Designing a minibinder against a mycobacterial amidohydrolase

The target is an amidohydrolase family protein from an unclassified Mycobacterium, possibly just one domain of it.

Target sequence: AALQAPIYLHPTIPPAGVIESSYAGFAEPVTFALATVGWGWHINTATHALRMILGGVFDRHPSLQMIIGHMGEATSFMLPRFDATLTPELTGLQRPVSYYLRENFHYTFANFNDRATYANLVAQVGIDRVAFSADYPFGSMVAARAFLDSLPLTDDERAAISHRNAEKLLGLYGSREPVTGR

Its site spans two helical stretches and neighbouring loops, mixing nonpolar side chains, glutamates and backbone groups. The binder has 74 residues and meets it mainly through four strands.

Starting binder: MTIRERLEELKGKGAKPSLNLVIDDDDDDDDKEIEVYAFRNKGRDVDYFEEILTLKEAKELAEEFGVEIYTFKQ

Co-folded model of the target and the binder:
């Protein structure tokens, strides 16, 4: 059955054991920042997305949609390496990893307003998967709007990012009514 | 468990964590709810406790218990 709403993967602080093994050894605020806002919980979120893909979730639930913030949590940067190494032959999945990142995920800025990162995201997953409004309780709406306004977008691309992609996503989970051809 | 309870527990043990505040915005709204982490890094041993508090509550706890406060924008 179709899900009633998309699932948002949001970063959370790693368990203490992960911090101890991977991030400890610096001054306390440096270790905290490395483990959380600066790196660790973004990579942990990306790992969760990959584990859902590799676990076959989207082969079993092909209409399921995920939302991932921070321009994709580095997944778009690594996308070609996923396909080169986690091949369908190795994984037993129906598709390459990139297929699921393009078909089952939507991407938001989540206060990560960087033009080079945006360019990589769009190049890897396509502008139709990028949505502005899906991260709205996070960060300044003023700063996010200013960033969006600064991008060299066509009118169509701007409409897609600003509202249309989110409208399509919500339409997948809402009630459907017949088109009234009057 | 609350951050206050954690701070009281650690004070009884002669230890104190830092309070690490994760905010979305530079805004100075004291009533804004934020993520607060009572975080302790003793050598390579780490422990933490998380609570959503207002910025005002976090600052008051830091002053009351005499602990360091650090703010990070996410």
């Amino acid at each position: 059955a179709a899900l009633q709403a998309p699932i948002y993967l949001h970063p959370t602080i790693p368990p203490a054991g992960v911090i101890e093994s991977s991030y400890a050894g610096f001054a306390e605020p440096v270790t905290f920042a490395l483990a959380t806002v600066g790196w660790g919980w973004h990579i942990n979120t990306a790992t969760h997305a990959l584990r859902m893909i590799l676990g076959g979730v989207f082969d079993r639930h092909p209409s399921l949609q995920m939302i991932i913030g921070h321009m994709g949590e580095a997944t778009s940067f690594m996308l070609p390496r996923f396909d080169a190494t986690l091949t369908p032959e190795l994984t037993g999945l129906q598709r390459p990893v990139s297929y699921y990142l393009r078909e089952n995920f939507h991407y938001t800025f989540a206060n990560f307003n960087d033009r080079a990162t945006y360019a990589n995201l769009v190049a890897q997953v396509g502008i139709d998967r990028v949505a502005f409004s899906a991260d709205y309780p996070f960060g300044s709406m003023v700063a996010a709007r200013a960033f969006l306004d600064s991008l060299p977008l066509t009118d169509d691309e701007r409409a897609a990012i600003s509202h249309r992609n989110a409208e399509k996503l919500l339409g997948l989970y809402g009630s459907r009514e017949p088109v009234t051809g009057r | 468990m609350t951050i206050r309870e954690r701070l009281e527990e650690l004070k009884g043990k002669g230890a104190k964590p830092s309070l690490n505040l994760v905010i979305d915005d530079d805004d100075d709204d004291d009533d804004k709810e934020i993520e607060v982490y009572a975080f302790r890094n003793k050598g390579r041993d780490v422990d933490y406790f998380e609570e959503i508090l207002t910025l005002k509550e976090a600052k008051e706890l830091a002053e009351e218990f005499g602990v360091e406060i650090y703010t990070f924008k996410q």

Every structure and outcome here is a computer prediction, and no binding was measured. Each candidate makes substitutions in the incumbent, the best binder so far, and is compared with it.

1. In which direction does Y48L/F72L shift affinity? Prediction: downward. In the incumbent, Y48 on strand 3 rests against target I13, A16 and I19 and hydrogen-bonds to the P14 backbone. F72 on strand 4 covers target P29, F32, A33 and V37. The candidate cannot be placed reliably, and neither leucine can be blamed alone.

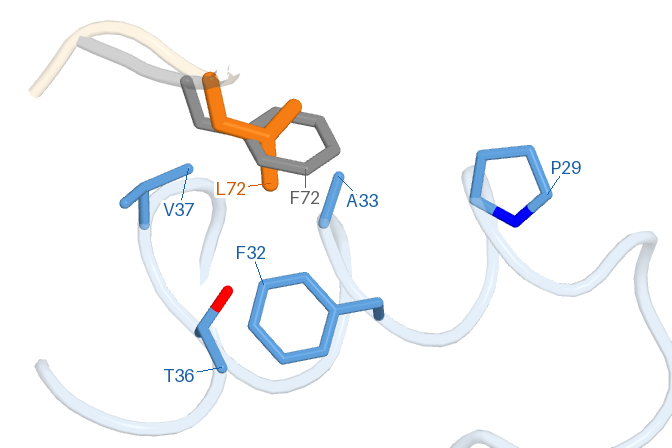
F72L beside target P29, F32, A33 and V37, with the old side chain gray, the new one orange and target residues blue. The close-ups each come from a single predicted structure, whose polar contacts are dashed; a bond that most other predictions lack is treated as absent in the text.

2. What's the verdict on S18T/R44A? Prediction: neutral, with binding about unchanged. Binder S18 on strand 1 hydrogen-bonds to target E28, and loop residue R44 to the target backbone at E20 and A24. Their replacements only graze the target, suggesting these bonds contribute little. The incumbent stays.

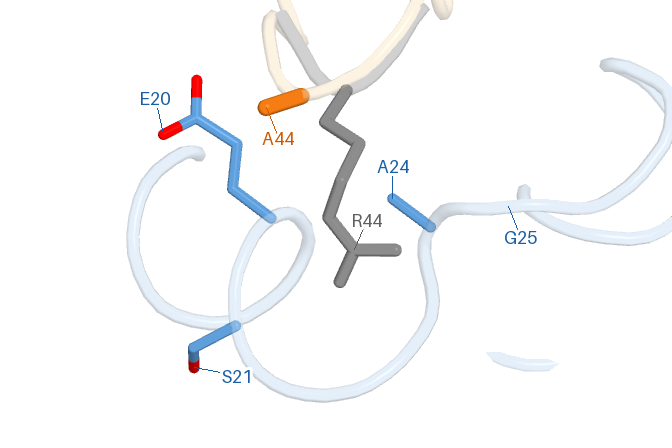
R44A with target E20, S21, A24 and G25.

3. True or false: F72H would cost the binder some binding. Prediction: true, and the loss is large. No dependable binding arrangement emerges. Histidine keeps a ring, but its polar nitrogens probably suit the greasy patch around target F32 and V37 poorly.

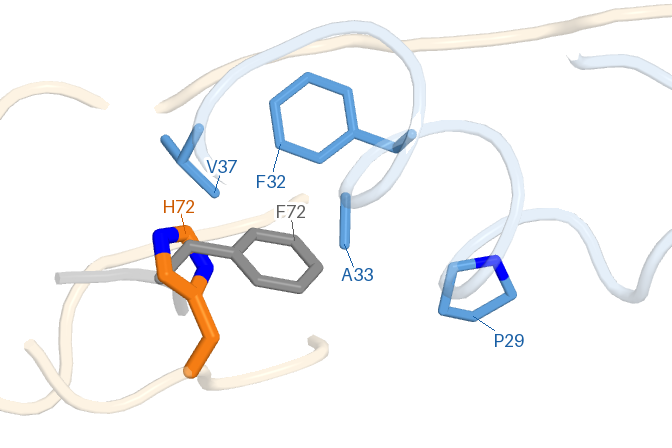
F72H with target P29, F32, A33 and V37.

4. Claim: V22Y binds better than the incumbent. Agree or disagree? Prediction: disagree, it binds worse. On strand 1, valine nestles against target F32, V37 and W41. Tyrosine keeps F32 but trades the other two for P29 and a hydrogen bond to E28, while binder S18 loses its own E28 bond. The ring may be too bulky for valine's place.

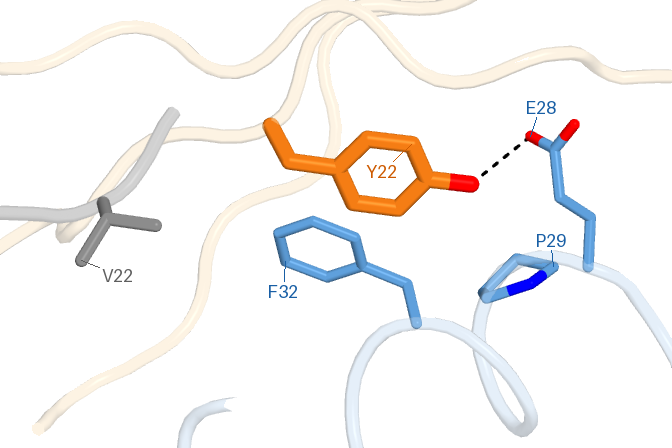
V22Y with target E28, P29 and F32, the old binder laid onto the new pose.

5. Which way does N41Q move affinity? Prediction: upward. On strand 2, asparagine hydrogen-bonds to the target's F26 backbone and, through its own backbone, to E28. Glutamine keeps both, adds bonds to T31 and the G25 backbone, and lies against A24 and T31. Its extra methylene apparently gives the amide useful reach, although binder R44 loses its bond to target A24. This candidate becomes the incumbent.

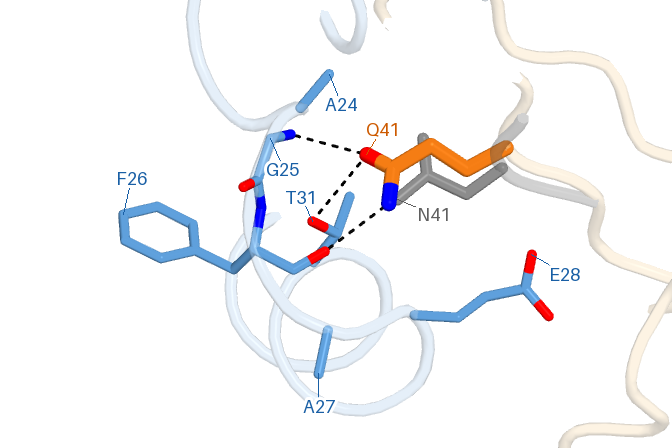
N41Q with target A24, G25, F26, E28 and T31.

6. What's the verdict on N20L/Y48E? Prediction: strongly unfavourable, with much weaker binding. In the incumbent, N20 on strand 1 touches target F32, and Y48 covers target I13 and I19. The candidate's placement is too uncertain to read contacts from. A charge beside two isoleucines is a plausible cause, but the substitutions are not separated.

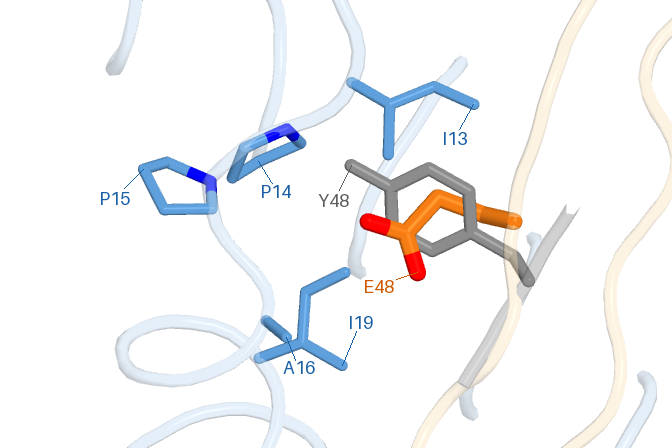
Y48E with target I13, P14, A16 and I19.

7. True or false: Y48G would weaken binding. Prediction: true. Glycine gives up both the packing on target I13 and I19 and the hydrogen bond to the P14 backbone. Binder V46 picks up target A16, but binder F72 slips off target P29. Tyrosine's ring and hydroxyl seem well matched to this nonpolar surface edged by backbone.

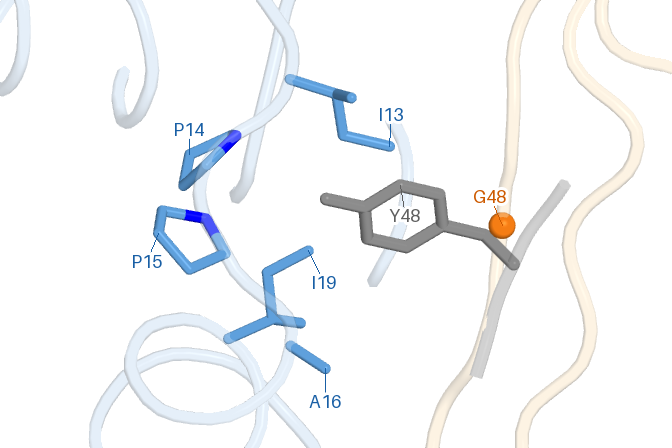
Y48G with target I13, P14, A16 and I19.

8. Claim: N20I/Y48E is a better binder than the incumbent. Agree or disagree? Prediction: disagree, it binds worse. Isoleucine keeps asparagine's contact with target F32, while glutamate retains only target I13, losing I19 and the P14 bond. Binder V22 also leaves target V37. Given candidate 7, losing the tyrosine is the likelier cause.

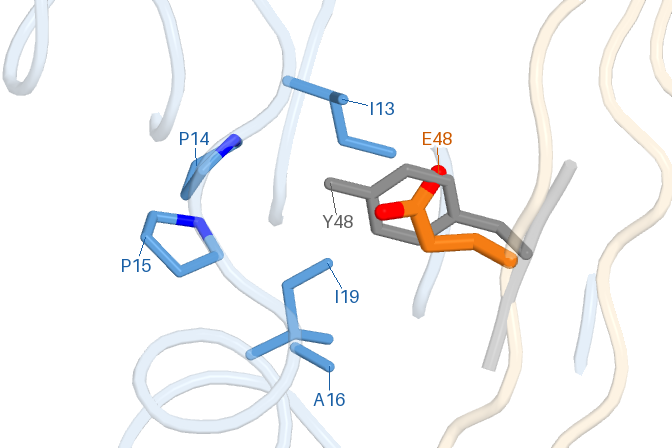
Y48E with target I13, P14, A16 and I19.

9. In which direction does F39W shift affinity? Prediction: downward. Phenylalanine on strand 2 sits among target I19, E28, T31 and F32. Tryptophan loses T31, and binder Q41 loses its hydrogen bonds to target G25 and E28, though binder R44 regains target A24. The larger ring probably disturbs its neighbour's fit.

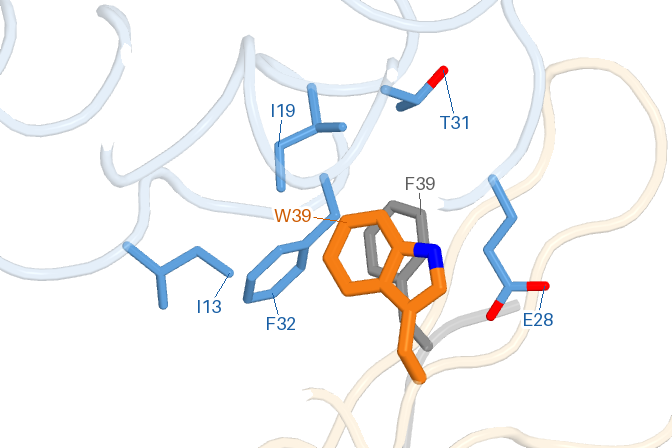
F39W with target I19, E28, T31 and F32.

10. What's the verdict on F39E/D45E? Prediction: unfavourable, with far weaker binding. Binder E39 abandons target I19, T31 and F32 and puts a negative charge beside target E28, while binder Q41 loses its bonds to the target's G25 and F26 backbone. On strand 3, D45E eases a like-charge approach to target E20. Lost packing and repulsion at position 39 probably dominate.

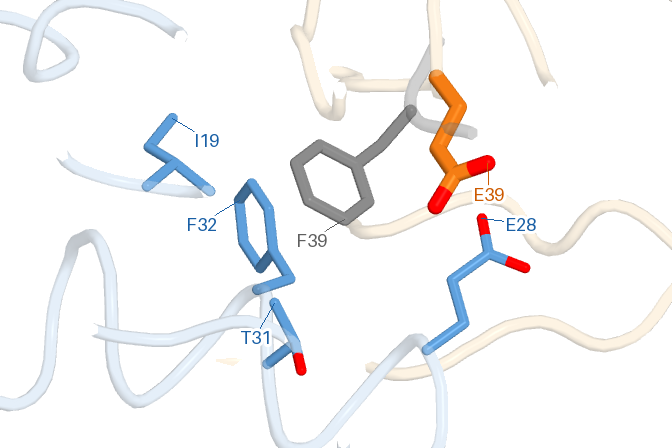
F39E with target I19, E28, T31 and F32.

11. True or false: S18A/F39L would cost some binding. Prediction: true. Binder A18 still hydrogen-bonds to target E28, through its backbone, but leucine merely brushes E28 and misses I19, T31 and F32. Binder Q41 and Y48 each lose a hydrogen bond. Leucine may fill the space too poorly, though it is not tested alone.

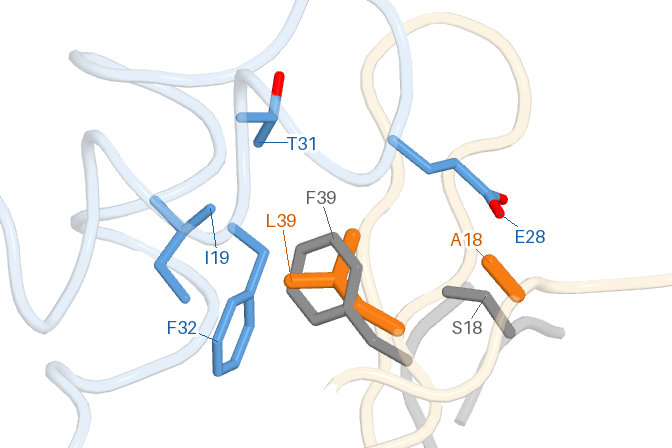
S18A/F39L with target I19, E28, T31 and F32.

12. Claim: N20Y/F72M binds better than the incumbent. Agree or disagree? Prediction: agree. Where asparagine touches only target F32, tyrosine lies across E28, P29 and F32 and hydrogen-bonds to E28. Methionine gives up target P29 but keeps F32, A33 and V37, and binder Y48 gains target A16. The two seem to share the patch well, and neither earns sole credit. Both pass into the new incumbent.

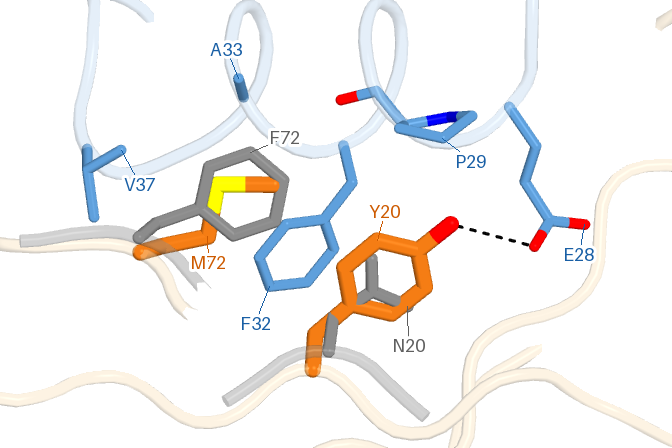
N20Y/F72M with target E28, P29, F32, A33 and V37.

13. Which way does E35F move affinity? Prediction: neither way, as affinity is likely unchanged. Glutamate on strand 2 only skims target W41, and phenylalanine finds no lasting partner. A hydrophobic ring seems to add little at this fringe, and the incumbent stays.

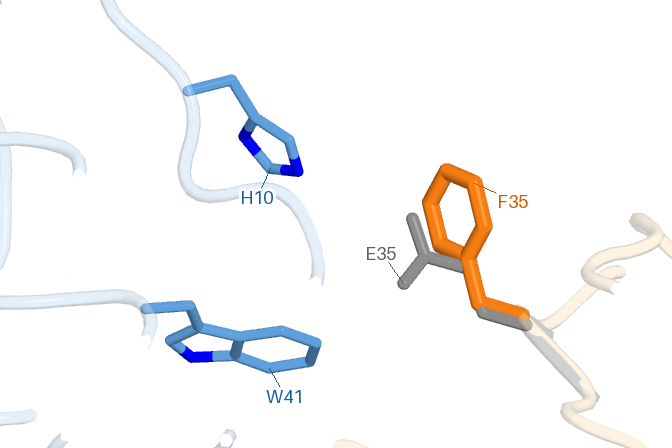
E35F with target H10 and W41.

14. What's the verdict on Y37D? Prediction: unfavourable, with weaker binding. Tyrosine on strand 2 spans target I13, F32 and W41. Aspartate reaches only F32, and binder V22 loses target V37. A short, charged side chain is probably a poor cover for this hydrophobic surface.

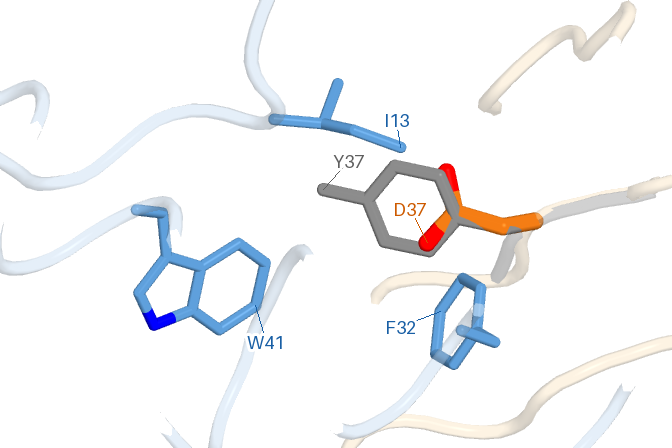
Y37D with target I13, F32 and W41.

15. True or false: Y37I/R40Y would weaken binding. Prediction: true. Isoleucine keeps target I13 and F32 but misses W41, and binder V22 loses target F32 and V37. Position 40 on strand 2 hardly meets target E28 with either residue. This suggests position 37 needs reach as well as nonpolar character.

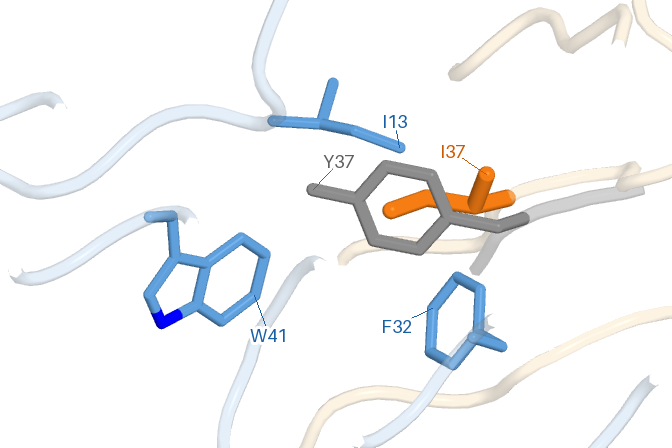
Y37I with target I13, F32 and W41.

16. Claim: R44Y/V46Y is a better binder than the incumbent. Agree or disagree? Prediction: disagree, it binds worse. Binder Y44 lacks arginine's bond to the target's E20 backbone. On strand 3, Y46 keeps valine's packing on target I19 and E20 and extends to A24 and T31, but loses its backbone bond to E20. Binder F39 loses target T31, and binder Q41 loses target A24 and G25, so the ring may be displacing useful neighbours.

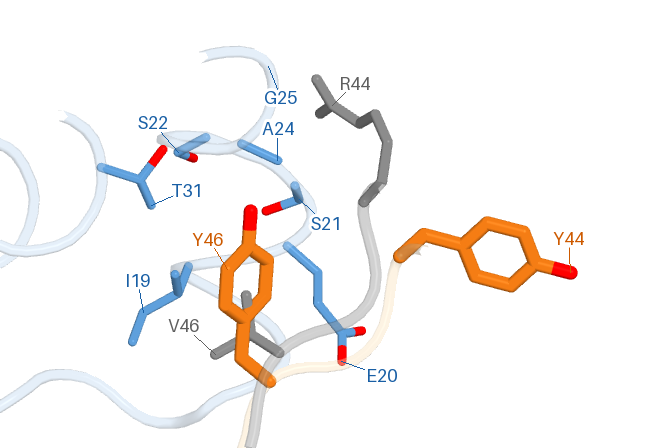
R44Y/V46Y with target I19, E20, A24 and T31.

17. In which direction does F39G shift affinity? Prediction: downward. Glycine holds none of phenylalanine's contacts with target I19, E28, T31 and F32. Binder Y48 gains target F32 but loses its P14 bond, and binder V22 leaves target F32 and V37. The ring appears to steady the surrounding interface.

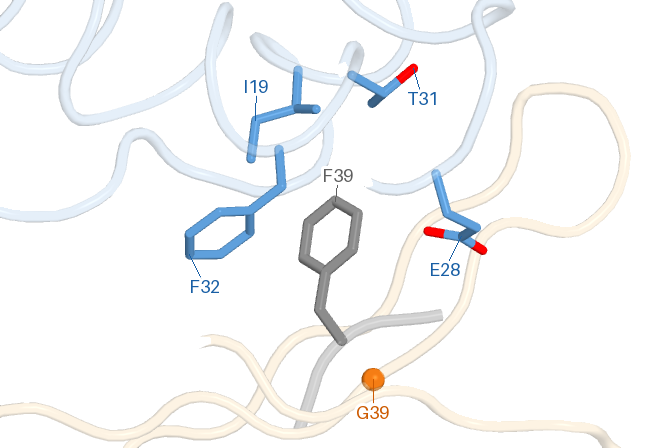
F39G with target I19, E28, T31 and F32.

The best design overall is candidate 12, carrying N20Y/N41Q/F72M. It is predicted to bind far better than the starting binder, with a confidently modelled interface.

Final binder: MTIRERLEELKGKGAKPSLYLVIDDDDDDDDKEIEVYAFRQKGRDVDYFEEILTLKEAKELAEEFGVEIYTMKQ

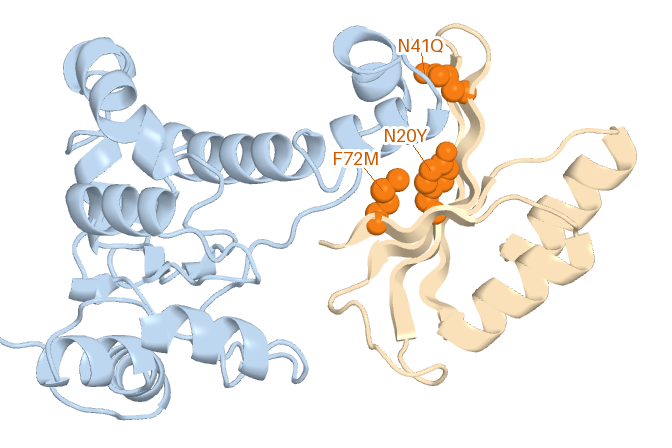
The final complex, with the target pale blue, the binder pale orange and side chains that differ from the start as orange spheres.

For this target, the predictions favour a nonpolar cover around its F32, edged with hydrogen bonds. On the binder, that means phenylalanine at 39, tyrosines at 37 and 48 over target I13 and its neighbours, and compact valine at 22 and probably 46. Glutamine at 41 reaches the target's G25 and F26 backbone and T31. Tyrosine at 20, bonding to target E28, is favoured together with nonpolar methionine at 72. Binder positions 18, 35 and 44 appear more tolerant.

The predictions argue against acidic residues at binder positions 37, 39 and 48, histidine at 72, shrinking the aromatics at 37, 39 and 48, and extra bulk at 22, 39 or probably 46. A new contact is worth little if it costs the neighbours theirs.